# Stepwise changes to a nanobody against phosphoribosylanthranilate isomerase

The target is N-(5'-phosphoribosyl)anthranilate isomerase from Bacilli.

Target sequence: MVQVKICGLKHETAVRAAVDVGADFLGFVFAHSKRQVSVEQAKQLAQNVPSHVKKVGVFVNEELSSIQHAITEAGLDYVQLHGDESPAFCQQIGVPVIKAFQVISTEDVEQIGAYDCAYYLLDSPAGKYRGGNGETFDWTLTKQYDFLNKRVILAGGLRQDNVQEAIDEVQPTAVDVSSGVETDGEKDVEKIQAFINTVKKGE

Starting nanobody, numbered sequentially rather than by an antibody scheme: QLQLVESGGGLVQAGGSMRLSCAASGSRSVLGRGWHRQAPGKQRELVAAILSGVTFYDDSVKGRFTISRDNTKNTVYLQMNSLKVEDTAVYYCARLVGLSDLFFAYWGQGTQVTVSS

The predicted pose of the binder on its target:
């Protein structure tokens, strides 16, 4: 069964909707972005999340002590490292790590082998493949890499109307969505529900 | 170690134009970059980003600003036209590290842009 991560949560109504429909991971962004939350906000959003739904903190090149503070205060189950964090830094975190990789070309996936993490998140800009003419990445590029014995999270441009195709082509462990379940930059409960139902039904 | 250096800021009258530069050194290639700005008393906000020819613009600058890249100089430019007083800010260059969520790291020192009426 493909798991679902809903990322960039800022409001209790969206958190509750995601949990109720069957999200497996909830993402809270501590890195600078329009989806950023403070440690105090994440703590409040996380307080009533049942233990089977995993809380993920997302960081970019953040200091170890700050990450460890957030883990403790918000009760994070996973840390997602989305910057240039080294394999050695990943080993210092103290909870299971999701390491994100920017996938623009086939060379980008070769670096994954140096890491020993719980999940390997593949981040792509568009999710489209232009095949044969040297176009920019889509998630079909990940088919050329053997992810044997690795748990892969597919991210980048996923929506209700394309997620089943992405699952069929990539066969990931999980899918991650952020903007694809938003309306006017805010999490949309109906889109969250539709996305999760599409992934879980298509299994 | 990656070093990003901004240049090209200064004083300009409303309606004028200015071009900012972000030069990268200490790495053979820095594929993605973006510009943020911070007005007095406000939080830093993304203005524009570029990766392999794909661009993003904030709605407040769309149609007025153009981001571009010169690979031979490892430099990214922000061409700012039809400037408004509201564009007054410190402009920062940073490396794009989160492609779908537009995450940035390794911030430059910033360059001041002041638009006078």
């Amino acid at each position: 069964m493909v798991q679902v991560k809903i990322c960039g949560l800022k409001h209790e109504t969206a958190v509750r909707a995601a949990v109720d429909v069957g999200a497996d991971f909830l993402g809270f962004v501590f890195a600078h972005s329009k989806r950023q939350v403070s440690v105090e906000q994440a703590k409040q959003l996380a307080q009533n999340v049942p233990s089977h739904v995993k809380k993920v903190g997302v960081f970019v090149n953040e200091e170890l002590s700050s990450i460890q503070h957030a883990i403790t205060e918000a009760g994070l189950d996973y840390v997602q490292l989305h910057g240039d964090e080294s394999p050695a830094f990943c080993q210092q975190i103290g909870v299971p790590v999701i390491k994100a990789f920017q996938v623009i070309s086939t060379e980008d996936v070769e670096q994954i082998g140096a890491y020993d993490c719980a999940y390997y998140l593949l981040d792509s800009p568009a999710g489209k493949y232009r095949g044969g003419n040297g176009e920019t990445f889509d998630w079909t590029l990940t088919k050329q890499y053997d992810f044997l014995n690795k748990r892969v999270i597919l991210a980048g441009g996923l929506r209700q109307d394309n997620v089943q195709e992405a699952i069929d082509e990539v066969q990931p462990t999980a899918v991650d969505v952020s903007s694809g379940v938003e309306t006017d930059g805010e999490k949309d409960v109906e889109k969250i529900q539709a996305f999760i139902n599409t992934v879980k039904k298509g299994e | 170690q990656l070093q990003l250096v901004e240049s090209g800021g200064g004083l300009v009258q409303a309606g004028g134009s200015m071009r900012l530069s972000c030069a990268a050194s200490g790495s053979r290639s820095v594929l993605g970059r973006g510009w943020h700005r911070q007005a007095p008393g406000k939080q830093r906000e993304l203005v524009a980003a570029i990766l392999s020819g794909v661009t993003f613009y904030d709605d407040s600058v769309k149609g007025r600003f153009t981001i571009s890249r010169d690979n031979t100089k490892n430099t990214v430019y922000l061409q700012m036209n039809s400037l408004k007083v509201e564009d007054t800010a410190v402009y920062y260059c940073a490396r794009l590290v989160g492609l779908s969520d537009l995450f940035f790291a390794y911030w430059g020192q910033g360059t001041q842009v002041t638009v006078s009426s």

All structures and binding outcomes here are computed predictions, not experimental measurements.

## Step 1: p.Arg95Thr/p.Leu99Phe/p.Phe104Tyr

The starting design is the first reference. In its CDR3 loop, Arg95 forms a salt bridge with target Asp84, Leu99 lies against target Gln102, Ile104 and Asp123 to Pro125, and Phe104 grazes target Val60.

Predicted binding is far weaker, and the changes are dropped. No reliable pose emerges. Losing the salt bridge or crowding the leucine's site could be responsible.

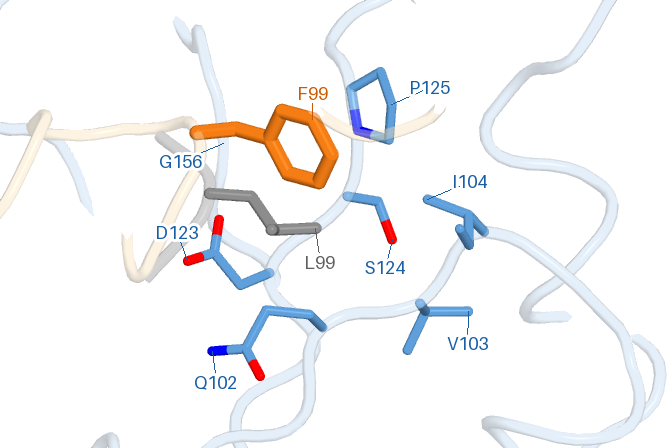
Binder change p.Leu99Phe, old side chain gray and new orange, with target residues including Gln102, Ile104 and Pro125 in blue. Each close-up shows one of several predicted models, with close polar atoms joined by dashes; the text counts only contacts that most of the models share.

## Step 2: p.Val97Ile/p.Leu99Pro/p.Phe104Leu

Binder Val97 and, marginally, Phe104 touch target Val60. Backbone hydrogen bonds link Val97 to target Gln102 and binder Leu99 to target Asp123.

The variant comes out far behind in the prediction and cannot be placed with confidence. Proline lacks an amide hydrogen and restricts the backbone, so it may disrupt this stretch, though its effect is not isolated.

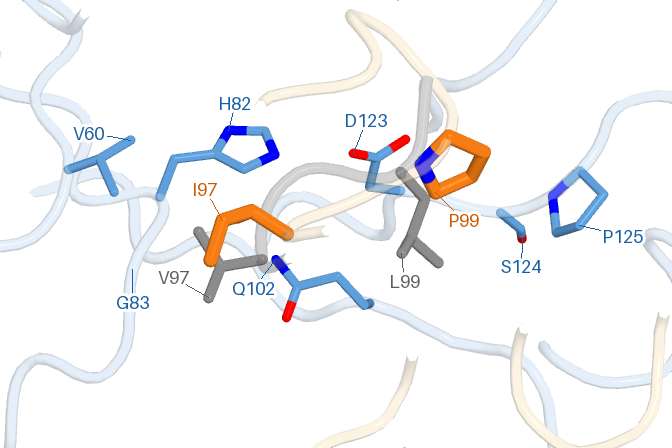
Changes p.Val97Ile/p.Leu99Pro with target Val60, Gln102 and Asp123.

## Step 3: p.Arg95Met/p.Gly98Gln/p.Ala105Leu

Methionine replaces the arginine paired with target Asp84. Binder Gly98 brushes target His82 and Asp123, while binder Ala105 skims target Val60 and Asn61.

Predicted binding is about level, so the reference stands. The nanobody adopts a different pose: Leu105 meets target Lys143, Asp146 and Phe147, Met95 just reaches that phenylalanine, and Gln98 has no lasting partner. The tie therefore says little about the original site.

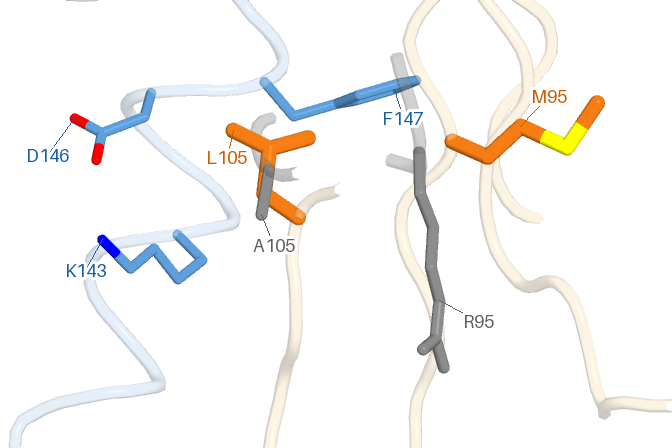
Changes p.Arg95Met/p.Ala105Leu near target Lys143, Asp146 and Phe147, with the old binder superimposed on the new pose.

## Step 4: p.Gly98Ser/p.Leu102Gly

Binder Gly98 sits at the edge of target His82 and Asp123, and binder Leu102 makes no persistent contact.

The pair falls far behind the reference in the prediction. Ser98 hydrogen-bonds to target Asp123, and Gly102 grazes target His32 and Ser33. However, binder Leu99 loses target Gln102, Ile104 and its backbone bond to Asp123, whose negative charge now lies near binder Asp101. These costs may outweigh the gains.

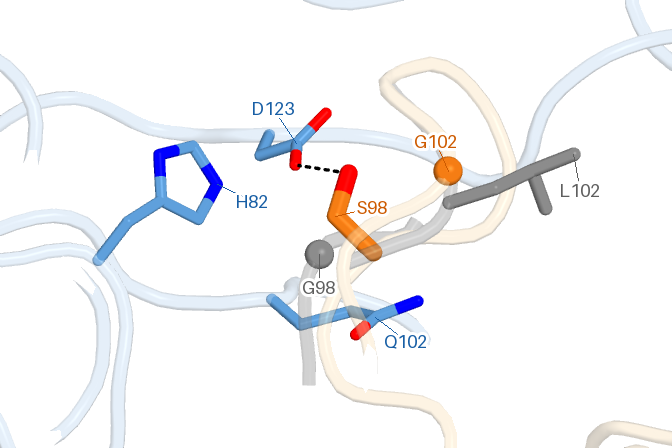
Changes p.Gly98Ser/p.Leu102Gly with target His82, Gln102 and Asp123.

## Step 5: p.Val97Tyr/p.Ser100Asp/p.Leu102Gly/p.Phe103Leu

In the binder, Val97 contacts target Val60 and Gln102, Ser100 bonds to target Asp123, and Leu102 is unengaged. Phe103 covers target Val29, Ala31, Ser33, Val58, Val60 and His82.

Predicted binding is stronger, and this design becomes the reference. In a shifted pose, Tyr97 spans target Val60 and His82 to Asp84, hydrogen-bonding to Asn61 and Asp84. Asp100 bonds to target Arg35, Ser178 and Ser179, Gly102 forms a backbone bond with target Ser33, and Leu103 retains target Val60 and His82. The wider polar network probably helps, but the four changes cannot be credited separately.

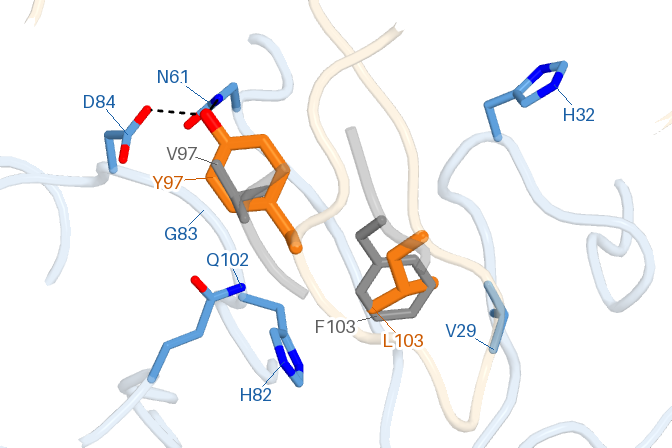
Changes p.Val97Tyr/p.Phe103Leu among target Val29, Asn61, His82 and Asp84.

## Step 6: p.Asp101Lys/p.Leu103Gln/p.Phe104Gly

Binder Asp101 rests against target Cys7 and Val29 and bonds to Ser33, Arg35 and Ser178. Binder Leu103 touches target Val60 and His82, and Phe104 pairs its backbone with that of target His32.

The prediction puts this variant far behind, without a dependable pose. Lysine and glutamine may be too polar for these partly hydrophobic sites, and glycine may loosen the loop.

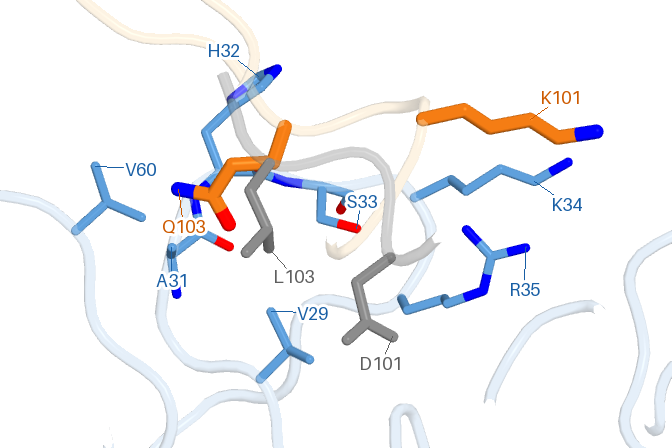
Changes p.Asp101Lys/p.Leu103Gln, superimposed on the earlier pose, near target Val29, Arg35 and Val60.

## Step 7: p.Arg95Glu/p.Leu96Gly/p.Asp100Pro/p.Gly102Ala

Binder Arg95 pairs with target Asp84, and Asp100 holds target Arg35, Ser178 and Ser179. Binder Leu96 and Gly102 make backbone bonds to target Gln102 and Ser33, respectively.

Much weaker predicted binding leaves the reference in place. No trustworthy complex is available to inspect, but glutamate plausibly repels target Asp84, and proline cannot reproduce the aspartate's hydrogen bonds.

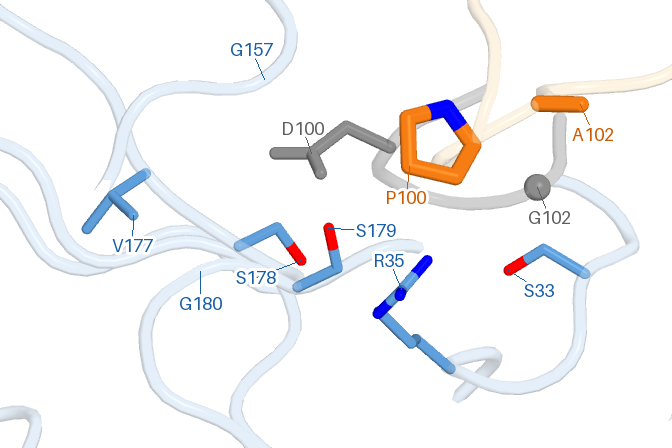
Changes p.Asp100Pro/p.Gly102Ala beside target Ser33, Arg35, Ser178 and Ser179.

## Step 8: p.Ser52Asn/p.Asp100Tyr

Ser52, in the binder's CDR2, lightly touches target Ile104 and Pro125. Binder Asp100 hydrogen-bonds to the backbone of target Ser178 and Ser179.

This pair comes out behind in the prediction. Asn52 settles against target Ile104, while Tyr100 trades the serine bonds for contact with target Ala126, Gly156 and Gly157. A carboxylate suits backbone amides, and the ring's packing probably fails to replace it.

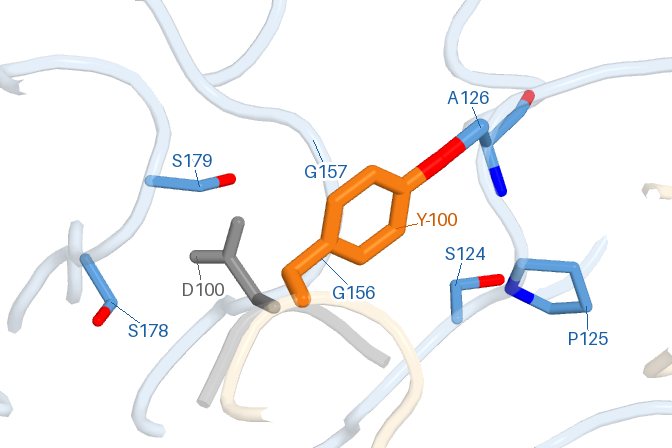
Change p.Asp100Tyr with target Ala126, Gly156, Gly157, Ser178 and Ser179.

## Step 9: p.Tyr97Leu/p.Gly102Gln/p.Leu103Ile

On the binder, Tyr97 bonds to target Asn61 and Asp84, Gly102 bonds to target Ser33, and Leu103 meets target Val60 and His82.

Predicted binding is weaker than for the reference. Leu97 keeps target Val60 but lacks the tyrosine's side-chain bonds, binder Gln102 loses the Ser33 bond, and Ile103 exchanges target His82 for Val29. The missing hydrogen bonds are a likely cause.

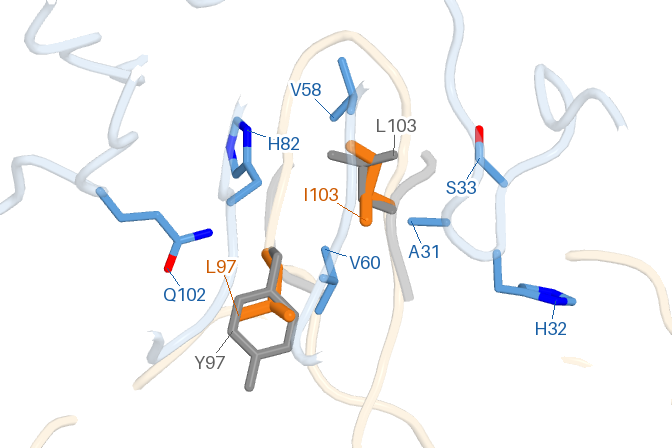
Changes p.Tyr97Leu/p.Leu103Ile near target Val58, Val60 and His82.

## Step 10: p.Ser52Arg/p.Asp101Gly/p.Leu103Tyr/p.Tyr106Phe

Binder Asp101 lies against target Cys7 and Val29, and Leu103 against target Val60 and His82. More loosely, binder Ser52 borders target Ile104 and Pro125, and Tyr106 borders target Asn61 and Asp84.

In the prediction, the variant trails by a wide margin. The pose shifts, with Arg52 gaining a salt bridge to target Asp108 and Phe106 contacting target Asn61. Gly101 and Tyr103 leave their former sites for target Ser179 and Tyr129, a displacement that probably costs more than the new contacts return.

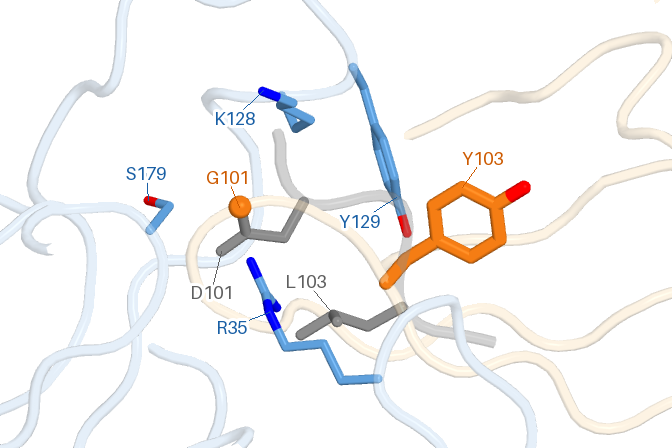
Changes p.Asp101Gly/p.Leu103Tyr near target Arg35, Tyr129 and Ser179, with the old binder superimposed on the new pose.

## Step 11: p.Tyr97Phe/p.Asp100Ser

This step removes the binder's Tyr97 hydroxyl, which bonds to target Asn61 and Asp84, and its Asp100 carboxylate, which engages target Ser178 and Ser179.

Predicted binding weakens, and the reference is kept. Phe97 preserves the ring contacts without those bonds, although binder Tyr106 takes up both partners. Ser100 holds target Ser179 but not Ser178. Either polar group, or both, may therefore matter.

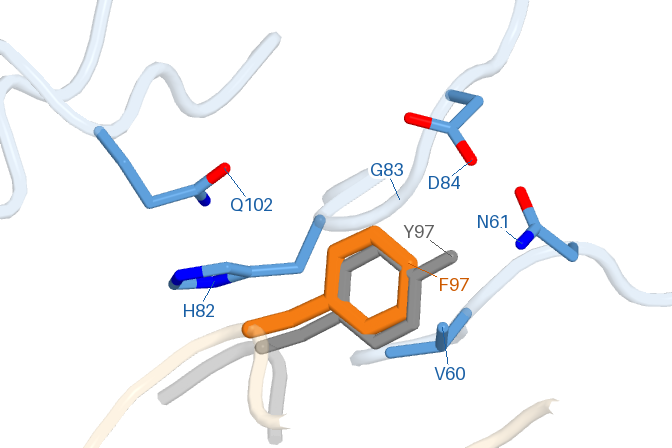
Change p.Tyr97Phe among target Val60, Asn61, His82 and Asp84.

## Step 12: p.Gly98Ser/p.Asp101Leu

Binder Gly98 skirts target His82, Gln102 and Asp123. Binder Asp101 bonds to target Ser178 but sits against target Cys7 and Val29, close to the like charge of Asp176.

The pair comes out ahead in the prediction and is carried forward. Ser98 contacts target His82 and bonds to Asp123. Leu101 keeps target Cys7 and the backbone bonds to Ser33 and Arg35, and CDR2 closes on target Ile104. Leucine likely relieves repulsion in a partly nonpolar site. Removing that charge may also explain why Ser98 fares differently than in step 4, where binder Asp101 approached target Asp123.

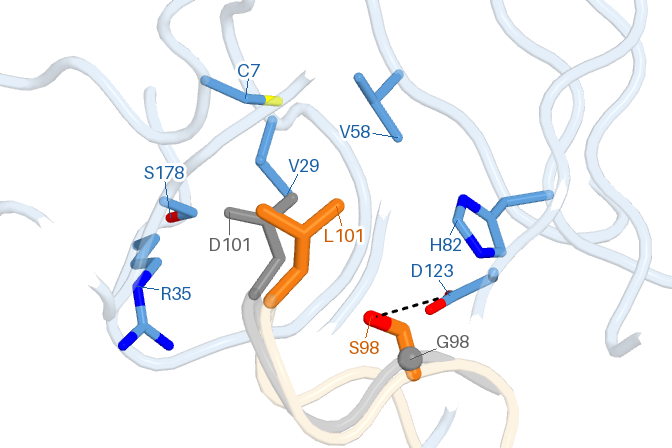
Changes p.Gly98Ser/p.Asp101Leu with target Cys7, Arg35, His82 and Asp123.

## Step 13: p.Ser52Gly/p.Arg95Tyr/p.Leu99Thr

In the new reference, Ser52 leans on target Ile104, Arg95 pairs with target Asp84, and Leu99 only grazes target Pro125.

The result is weaker predicted binding. Gly52 and Tyr95 find no stable partners, while Thr99 remains marginal. Binder Arg28 takes over the salt bridge, apparently without making up for the losses.

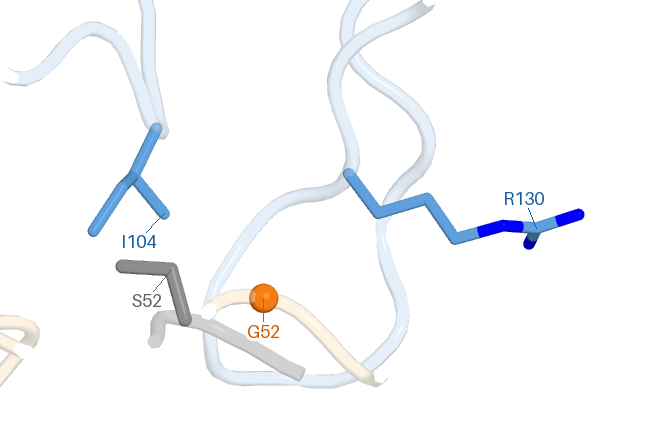
Change p.Ser52Gly near target Ile104 and Arg130.

## Step 14: p.Ser52Asp/p.Val54Gly

Both changes fall in CDR2, where Ser52 contacts target Ile104 and Val54 contacts target Pro125.

Predicted binding is essentially unchanged, and neither change is kept. Asp52 still meets target Ile104, although binder Leu51 loses that contact and Gly54 disengages. This edge of the interface seems to contribute little.

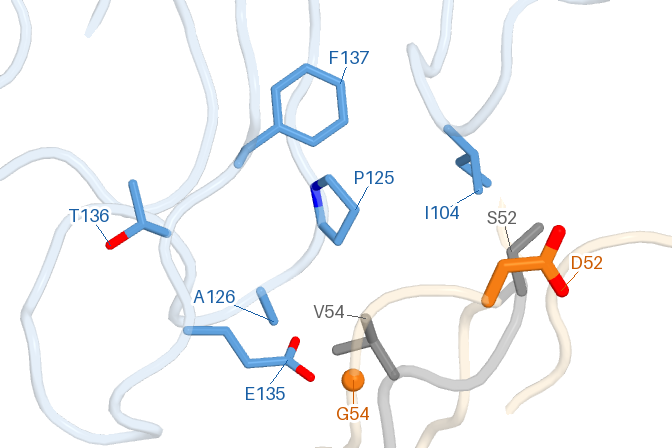
Changes p.Ser52Asp/p.Val54Gly beside target Ile104 and Pro125.

## Step 15: p.Leu96Ile/p.Phe104Ala/p.Ala105Lys

None of binder Leu96, Phe104 and Ala105 consistently touches the target in the reference.

With stronger predicted binding, the variant becomes the reference. Ile96 stays unengaged, Ala104 restores the backbone pairing with target His32, and Lys105 lies along target Val60 and Asn61, bonding to their backbone. Binder Tyr106 gains a bond to target Asn61, and framework Trp107 meets target His32. Lysine's long chain and terminal amine plausibly suit this loop, though no change is tested alone.

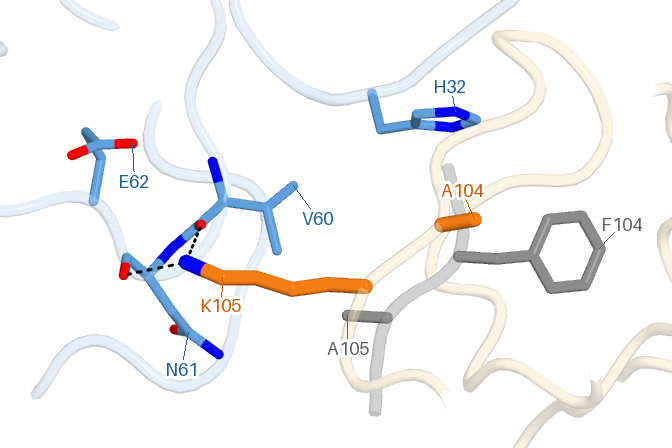
Changes p.Phe104Ala/p.Ala105Lys with target His32, Val60 and Asn61.

## Final design

The best design combines steps 5, 12 and 15. It comes out far ahead of the start in the prediction, with a confidently modelled interface.

Final sequence: QLQLVESGGGLVQAGGSMRLSCAASGSRSVLGRGWHRQAPGKQRELVAAILSGVTFYDDSVKGRFTISRDNTKNTVYLQMNSLKVEDTAVYYCARIYSLDLGLAKYWGQGTQVTVSS

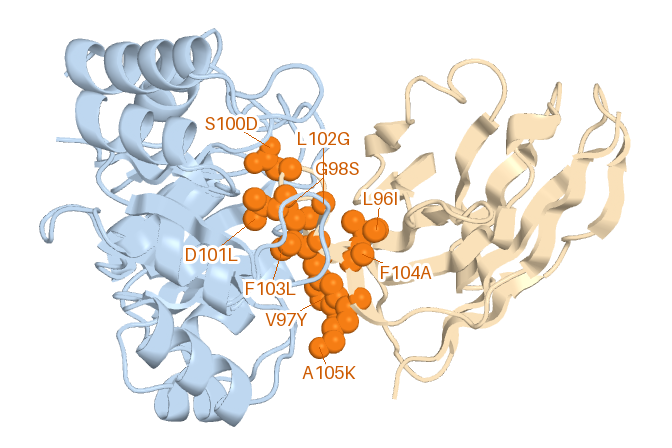
The final complex, target pale blue and binder pale orange, with side chains that differ from the start as orange spheres.

## What the predictions favor

CDR3 carries the interface, although grouped changes make each preference an inference. The predictions favor a positive Arg95 and a hydroxyl-bearing Tyr97 ring at target Asp84, a small Ser98 donor at target Asp123, and an Asp100 carboxylate against the backbone of target Ser178 and Ser179. Leucines suit binder positions 101 and 103, facing target Cys7 and Val60. Small Gly102 and Ala104 accompany backbone bonds to target Ser33 and His32, while Lys105 reaches the backbone of target Val60 and Asn61. CDR2 appears more tolerant.

The predictions disfavor designs with proline at binder position 99 or 100, an acid at 95, glutamine or tyrosine at 103, or a charge at 101, as well as those that give up the hydrogen bonds of Tyr97 and Asp100.